Side-chain replacements in a minibinder against a YCII-related protein

The starting design was a helical minibinder of 94 residues, modelled against a YCII-related domain-containing protein from Gammaproteobacteria. None of these binders was made or tested, so every structure and binding effect is a computed prediction.

Target sequence: MKYMLLIYNNPEQQPAYGTPEFETMMAGFFAANEKMKSDGVLVDGESLKEPQTATSVRIKAGKTETMDGPFAETREYLGGYYVVDVPDEESAIKYAEMIPSATFGTIEVRAMMDYNPAG

Starting binder: MIEKILKKIKKRLKRIFRGNEEALYKIDPILKVVKKVLEEVQGIDDEEERKEVIEKLLYKLAKKNGLFFEHFFLQYFVRAMLEYIKEERKEKKQ

Computed backbone of the complex, before any changes:
Amino acid sequence: MKYMLLIYNNPEQQPAYGTPEFETMMAGFFAANEKMKSDGVLVDGESLKEPQTATSVRIKAGKTETMDGPFAETREYLGGYYVVDVPDEESAIKYAEMIPSATFGTIEVRAMMDYNPAG
Amino acid sequence: MIEKILKKIKKRLKRIFRGNEEALYKIDPILKVVKKVLEEVQGIDDEEERKEVIEKLLYKLAKKNGLFFEHFFLQYFVRAMLEYIKEERKEKKQ
Repeated sequence: MKYMLLIYNNPEQQPAYGTPEFETMMAGFFAANEKMKSDGVLVDGESLKEPQTATSVRIKAGKTETMDGPFAETREYLGGYYVVDVPDEESAIKYAEMIPSATFGTIEVRAMMDYNPAG
Repeated sequence: MIEKILKKIKKRLKRIFRGNEEALYKIDPILKVVKKVLEEVQGIDDEEERKEVIEKLLYKLAKKNGLFFEHFFLQYFVRAMLEYIKEERKEKKQ
């Protein structure tokens, strides 16, 4: 079963660039990625640029509107995702716990729609 | 210039990956990607253009070589490379 691990980062909680804590965080992201790959569960993963580079789009009364920045005003911003193919949610949560953003932000674990439900 | 920057980046990678044998094994593949990116941006004088090219090439080359970078990891090396390029260009002007 595929699960998306949505990585939300909190800029106010992240280690500052140039600190040992920042380097530990980076090593943690690398280790989590390698573990998912070596276990053969990693299906996909991408990183996003900073939320300040985002553009939000909507159509209102037939007119396209664009706004600079992410859609939601929040303390935690989407920074990337992984897709893992694992037996159950408990397994997906174990991988999410390895991602440093689980400590300095949040990992949202969500099951993906199964287009091939026949087992 | 490139060799000096590579030595500095290698030192940072050894420090970051200290205590992780699997990560230490990846240092040389990472340095090959970095070297290629540095070669591609040598002729770019505009700092913002350099940043954009480094970001695109580093991600593309790292992914192509099986080195997936989380965006914090990518940002760290983009920033480090830009800092080292500035330092080396100032030394050459002196």

The binder's first, second and fourth helices lay against a target helix bearing Phe22, Met26, Phe29 and Phe30. Its third helix and the following loop met the target strand around Glu46 and Ser47. This design was the first baseline, and each variant was built on and compared with the best design up to that point.

The first variant was Y59L/F72L. Binder Tyr59 had hydrogen-bonded to target Glu46, and Phe72 had rested against target Asn9, Gln14, Met25 and Phe29. Versus the baseline, the pair was predicted to bind about equally well and was not kept. Leu59 made no lasting contact, while Leu72 retained only target Met25 and Phe29, so the lost contacts apparently counted for little here.

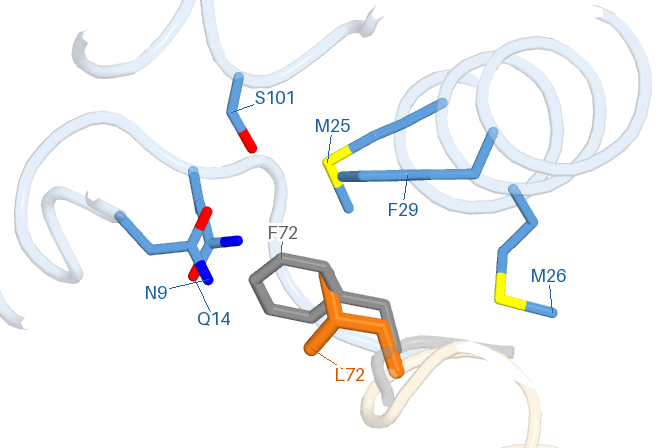
F72L near target Asn9, Gln14, Met25 and Phe29, with the old side chain gray, the new one orange and target residues blue. Dashes in these pictures mark polar contacts in a single prediction; the text counts only contacts that most of the models share.

L67I/F72M changed the same phenylalanine along with binder Leu67, a loop residue with no persistent target contact. The binder carrying both showed a gain in predicted affinity and became the baseline. Ile67 grazed target Phe30, and Met72 lay against target Gln14 and Phe22. Elsewhere, binder Lys26 reached target Glu34, while binder Gln75 lost its hydrogen bond to target Glu50. Flexible methionine may have fitted better than a rigid ring, but neither replacement was tried alone.

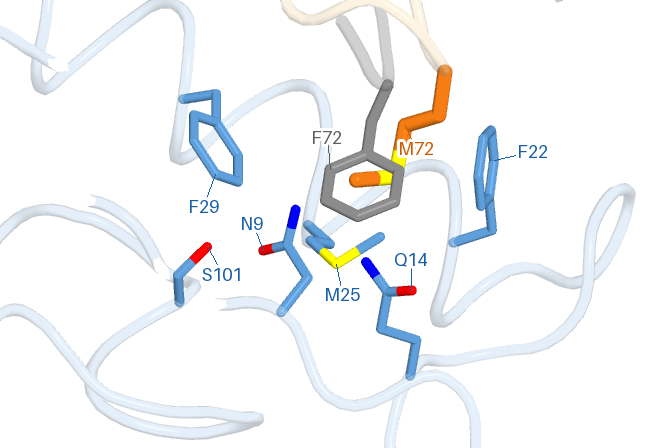
F72M among target Asn9, Gln14, Phe22, Met25 and Phe29.

Y76V/F77I altered the fourth helix, where Tyr76 had touched target Tyr17, Phe22 and Met26 and hydrogen-bonded to Glu23, and Phe77 had touched target Met26 and Phe30. Computed affinity decreased, and the baseline stood. Val76 kept only target Tyr17 and Phe22, and Ile77 lost regular contact. The shorter, beta-branched side chains probably could not cover the surface the rings had covered.

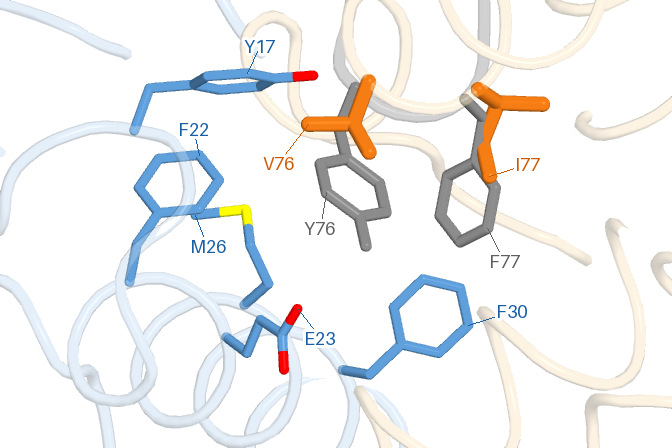
Y76V/F77I facing target Tyr17, Phe22, Glu23, Met26 and Phe30.

In the binder's loop, I67H/F69V replaced two residues that met target Phe30, Ile67 only lightly. The predicted effect was to reduce binding, so the pair was dropped. His67 touched target Phe30 and hydrogen-bonded to Asn33 and Glu34, and Val69 touched target Phe29 and Phe30. However, binder Lys26 left target Glu34 and binder Met72 left target Phe22. The local gains may have come at the expense of the fit nearby.

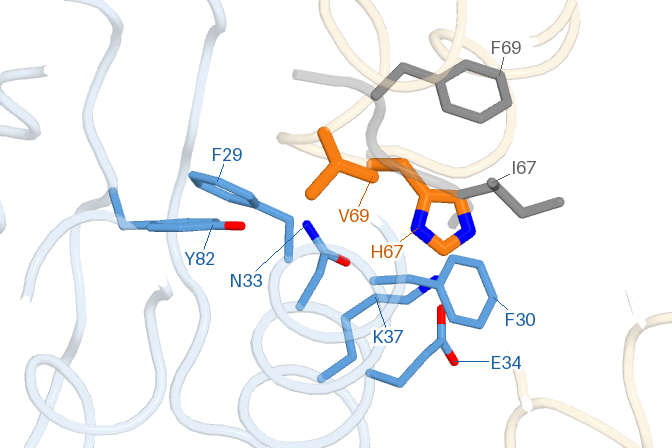
I67H/F69V beside target Phe29, Phe30, Asn33 and Glu34.

Y76I changed only the binder tyrosine that spanned target Tyr17, Phe22, Glu23 and Met26. This variant was predicted to bind far worse and was discarded. It could not be placed reliably on the target, so no new contacts could be read. Isoleucine has neither the broad ring nor the hydroxyl, and hydrophobicity alone seemed insufficient here.

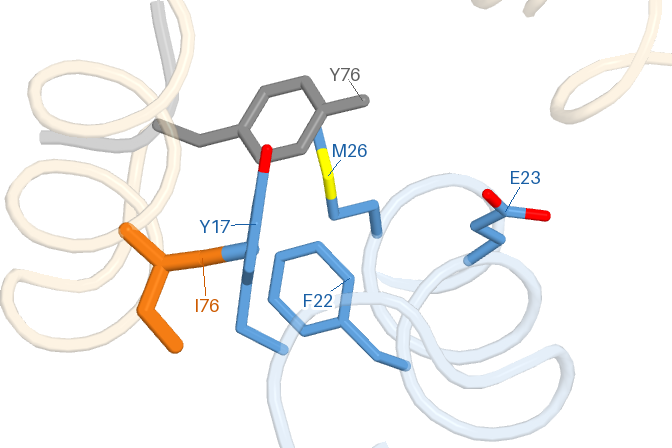
Y76I with target Tyr17, Phe22, Glu23 and Met26.

I16V shortened a first-helix residue that had leaned on target Glu23 and Met26. In the model it bound about as well as the baseline, which stayed in place. Val16 reached both of the same residues, suggesting that the extra carbon of isoleucine added little.

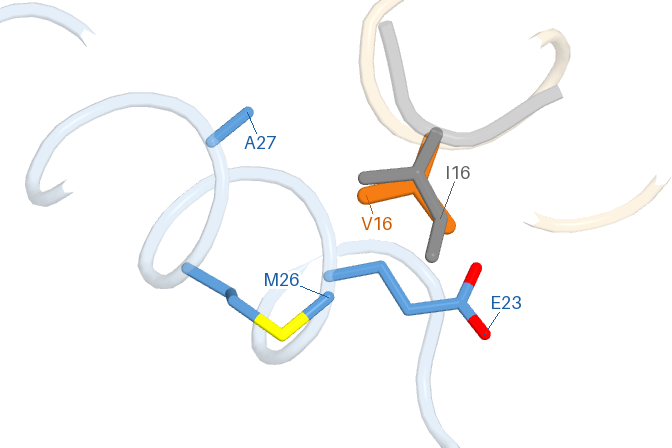
I16V next to target Glu23, Met26 and Ala27.

H71S came at the start of the fourth helix. His71 had bonded through its backbone to target Ser47, touched Lys49 and Glu50, and hydrogen-bonded to Glu50. The variant showed a loss of predicted affinity and was set aside. Ser71 kept the Ser47 bond and added one to the backbone of target Leu48, but lost the Glu50 bond, probably because it was too short. Binder Met72 also came away from target Phe22.

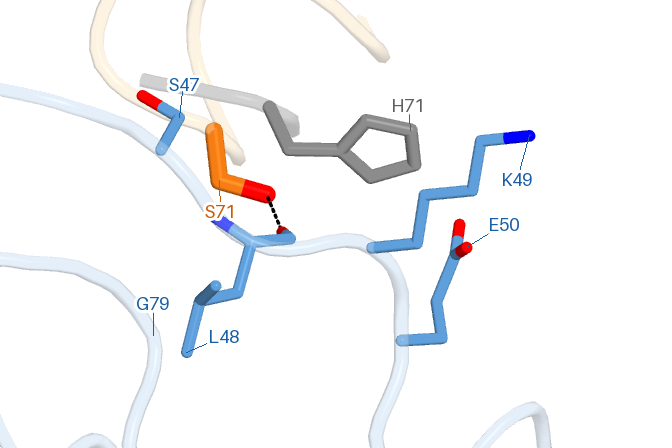
H71S alongside target Ser47, Leu48, Lys49 and Glu50.

K63E reversed the charge of a third-helix lysine that had formed a salt bridge with target Glu46. Modelled affinity fell, leaving the baseline unchanged. Glu63 found no stable partner, and binder Tyr59 lost its own hydrogen bond to Glu46. A carboxylate was likely repelled by this acidic stretch, which also carries target Asp44.

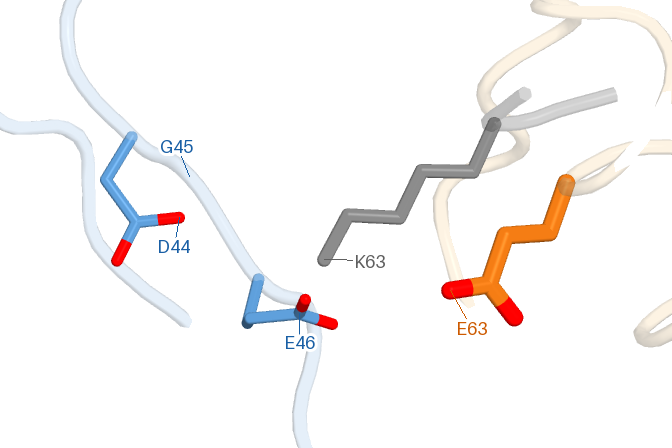
K63E opposite target Asp44, Gly45 and Glu46.

F73L replaced a fourth-helix ring seated among target Phe22, Met25, Met26 and Phe29. It did essentially nothing to predicted binding and was not adopted. Leu73 touched target Met26, Phe29 and Phe30. Binder Tyr59 and Lys63 gained hydrogen bonds to the target backbone at Ser47 and Gly45, respectively, while binder Tyr76 lost its bond to target Glu23. These shifts may have roughly cancelled.

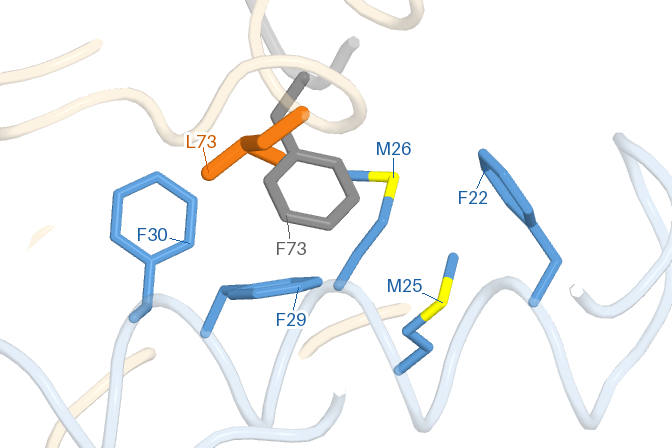
F73L among target Phe22, Met25, Met26, Phe29 and Phe30.

G66W/Y76H combined a replacement of the loop glycine, which had brushed target Asn33 and Lys37, with another of the tyrosine lying across target Tyr17, Phe22, Glu23 and Met26. The variant was expected to bind far worse and was rejected. No trustworthy arrangement of the complex emerged. Tryptophan may have crowded the loop, or histidine may have been too small and polar to stand in for tyrosine; the two effects could not be separated.

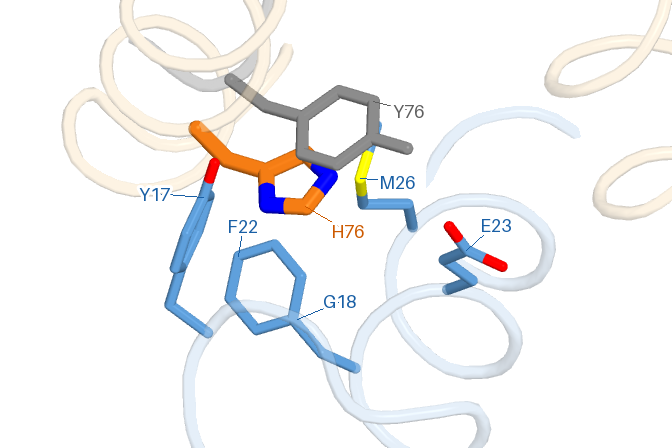
Y76H with target Tyr17, Phe22, Glu23 and Met26.

F73Y added a hydroxyl to the binder ring surrounded by target Phe22, Met25, Met26 and Phe29. It was predicted to bind better and became the baseline. Tyr73 kept the same neighbours, and the new contacts appeared elsewhere: binder Ala23 with target Ala31, a hydrogen bond from binder Lys26 to target Asn33, and a salt bridge from binder Lys63 to target Asp44. The binder may have settled slightly differently, but the hydroxyl had no evident partner to explain why.

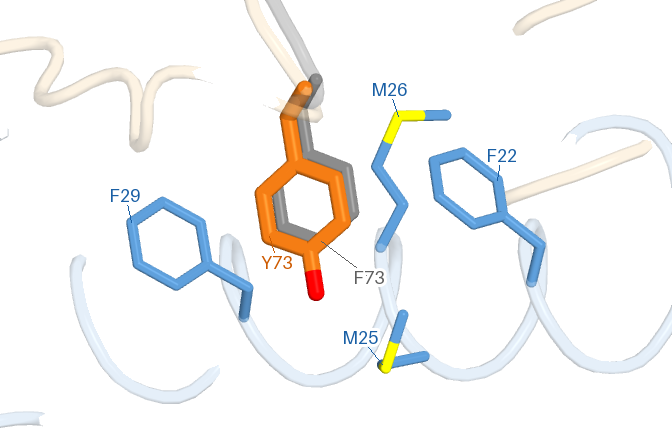
F73Y among target Phe22, Met25, Met26 and Phe29.

F69M replaced the loop phenylalanine resting on target Phe30. The binder showed a gain in computed affinity, and the replacement was carried forward. Met69 stayed on Phe30 and made a backbone hydrogen bond to target Ser47, as Phe69 had in the starting design. A flexible hydrophobic chain perhaps let the loop sit more easily against the strand.

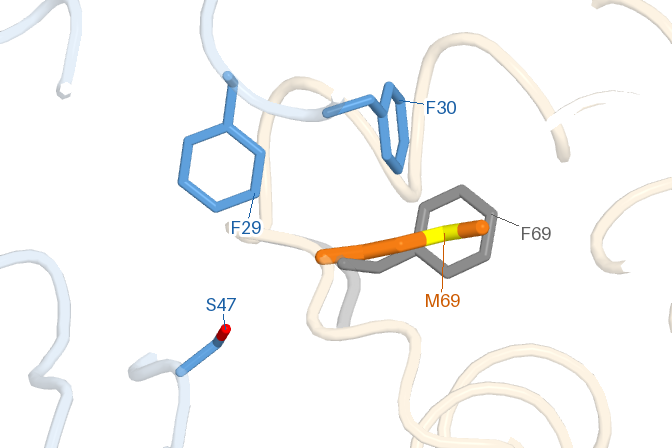
F69M near target Phe29, Phe30 and Ser47.

R15H replaced the first-helix arginine that had formed a salt bridge with target Glu23. Predicted affinity was maintained, and the baseline was retained. His15 had no regular target contact, and binder Tyr76 lost some contact with Glu23, while binder Tyr73 picked up target Phe30. The salt bridge may have been worth little, as is common for pairs exposed to water.

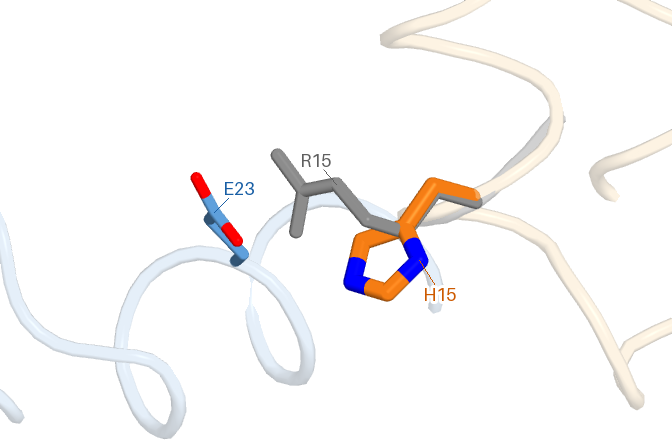
R15H facing target Glu23.

A23R/Y73F enlarged a second-helix alanine that had sat against target Ala27 and Ala31, and removed the hydroxyl from the ring among target Phe22, Met25, Met26 and Phe29. The pair sharply reduced modelled binding and was abandoned. Phe73 kept those neighbours, but Arg23 touched only Ala31. Binder Glu22 and Lys26 lost close contact with target Ala31 and Asn33, although binder Ile16 and Phe77 gained it with target Ala27 and Met26. Undoing the earlier tyrosine gain probably contributed, and arginine may have been too bulky between the helices.

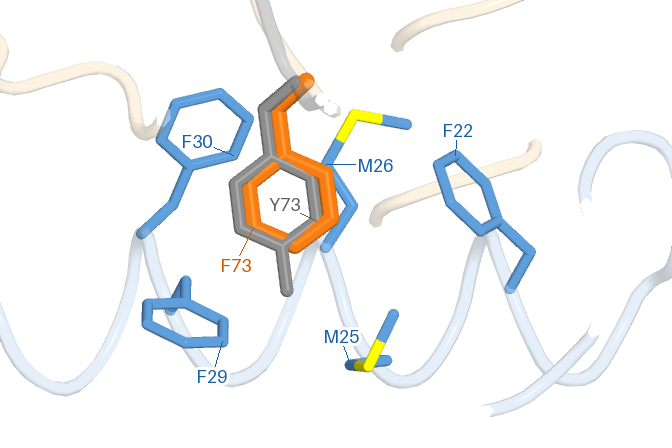
Y73F with target Phe22, Met25, Met26, Phe29 and Phe30.

In I16V/H71N, binder Ile16 had touched target Glu23 and Met26, while His71 had touched target Lys49 and Glu50 and hydrogen-bonded to the latter. This variant was predicted to bind better and became the baseline. Val16 touched only Glu23. Asn71 kept the Glu50 bond and made a backbone bond to target Ser47, and binder Met72 and Tyr73 gained target Asn9 and Phe30, respectively. Since I16V alone had been neutral on an earlier baseline, the compact amide was the likelier contributor.

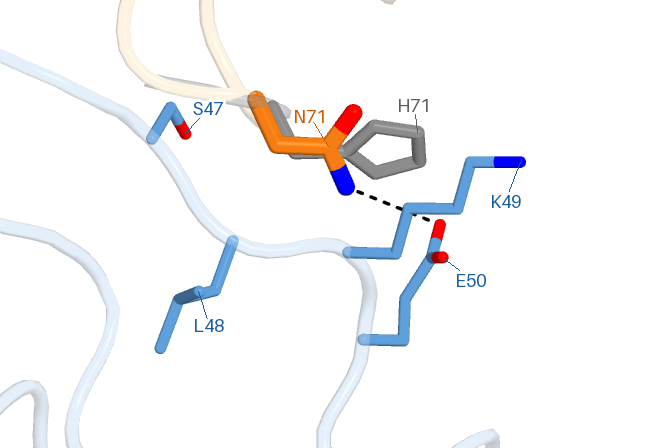
H71N alongside target Ser47, Leu48, Lys49 and Glu50.

F68I/N71S changed two residues along the target strand. Binder Phe68 had nestled among target Phe29, Gly45, Glu46, Ser47 and Tyr82, with a backbone bond to Asn33, and Asn71 had bonded to target Ser47 and Glu50. The pair was computed to bind far worse and was not kept. The model gave no dependable placement for the binder. Isoleucine might have underfilled the ring's site, but this variant could not apportion the loss.

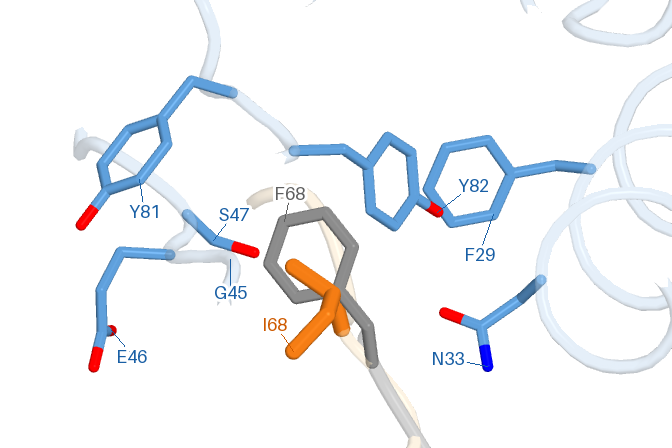
F68I with target Phe29, Asn33, Gly45, Glu46, Ser47 and Tyr82.

N71S on its own replaced the asparagine bonded to target Ser47 and Glu50. It showed a large loss of predicted affinity, and the baseline held. Ser71 only skimmed the target from Ser47 to Glu50. Binder Tyr59 also lost target Ser47, and binder Phe68 lost its backbone bond to target Asn33. As before, serine seemed too short to bond to Glu50. Because it was so costly alone, the preceding variant said little about position 68.

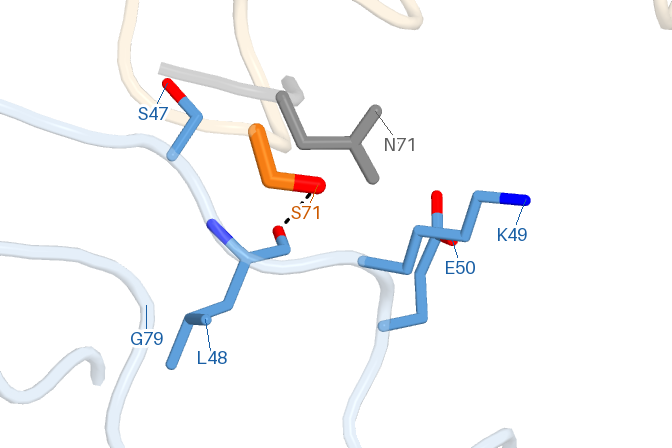
N71S beside target Ser47, Leu48, Lys49 and Glu50.

K26L replaced a second-helix lysine that had hydrogen-bonded to target Asn33 and formed a salt bridge with Glu34, while lying near the similarly charged Lys37. Predicted affinity was about the same, so the lysine stayed. Leu26 lay against target Phe30 and Glu34. Binder Gly66 and Glu70 gained contacts, while binder Ala23, Tyr25 and Ile67 lost some. New hydrophobic contact and relief of repulsion may have offset the lost polar bonds.

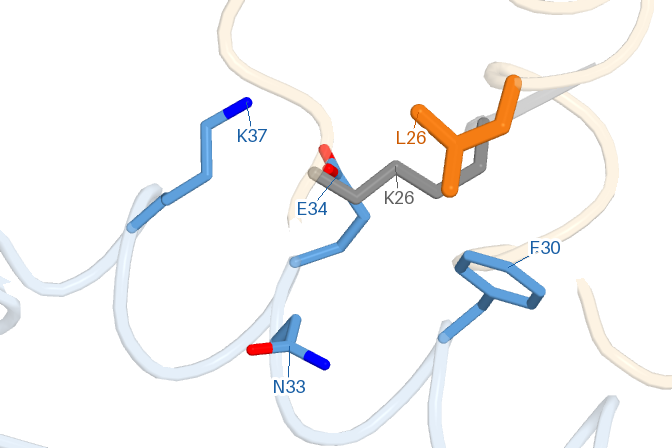
K26L near target Phe30, Asn33, Glu34 and Lys37.

The best design overall carried I16V/L67I/F69M/H71N/F72M/F73Y. It was predicted to bind far better than the starting design, with a confidently modelled interface.

Final binder: MIEKILKKIKKRLKRVFRGNEEALYKIDPILKVVKKVLEEVQGIDDEEERKEVIEKLLYKLAKKNGIFMENMYLQYFVRAMLEYIKEERKEKKQ

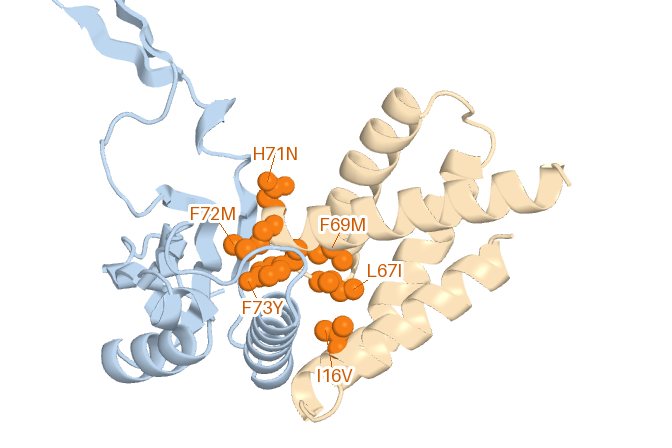
The whole final complex, with the target pale blue, the binder pale orange and side chains that differ from the start as orange spheres.

Overall, the predictions favored covering the target's hydrophobic helix face, from Phe22 to Phe30, with the binder's loop and fourth helix. That meant tyrosine at binder position 76, offering both a ring and a hydrogen bond to target Glu23, tyrosine at 73, and flexible methionine at 69. Ile67 and Met72 were favored as a pair. Binder Phe68 and Phe77 also sat in the interface, though neither was tested alone.

Along the target's acidic strand, the models favored a positive charge at binder position 63, facing Asp44 and Glu46, and a hydrogen-bond donor at 71 long enough to reach Glu50, preferably asparagine. Binder positions 15, 16 and 26 tolerated the replacements tried. The predictions argued against beta-branched residues at 76, serine at 71 and a negative charge at 63, and more tentatively against bulky residues at 23 and 66.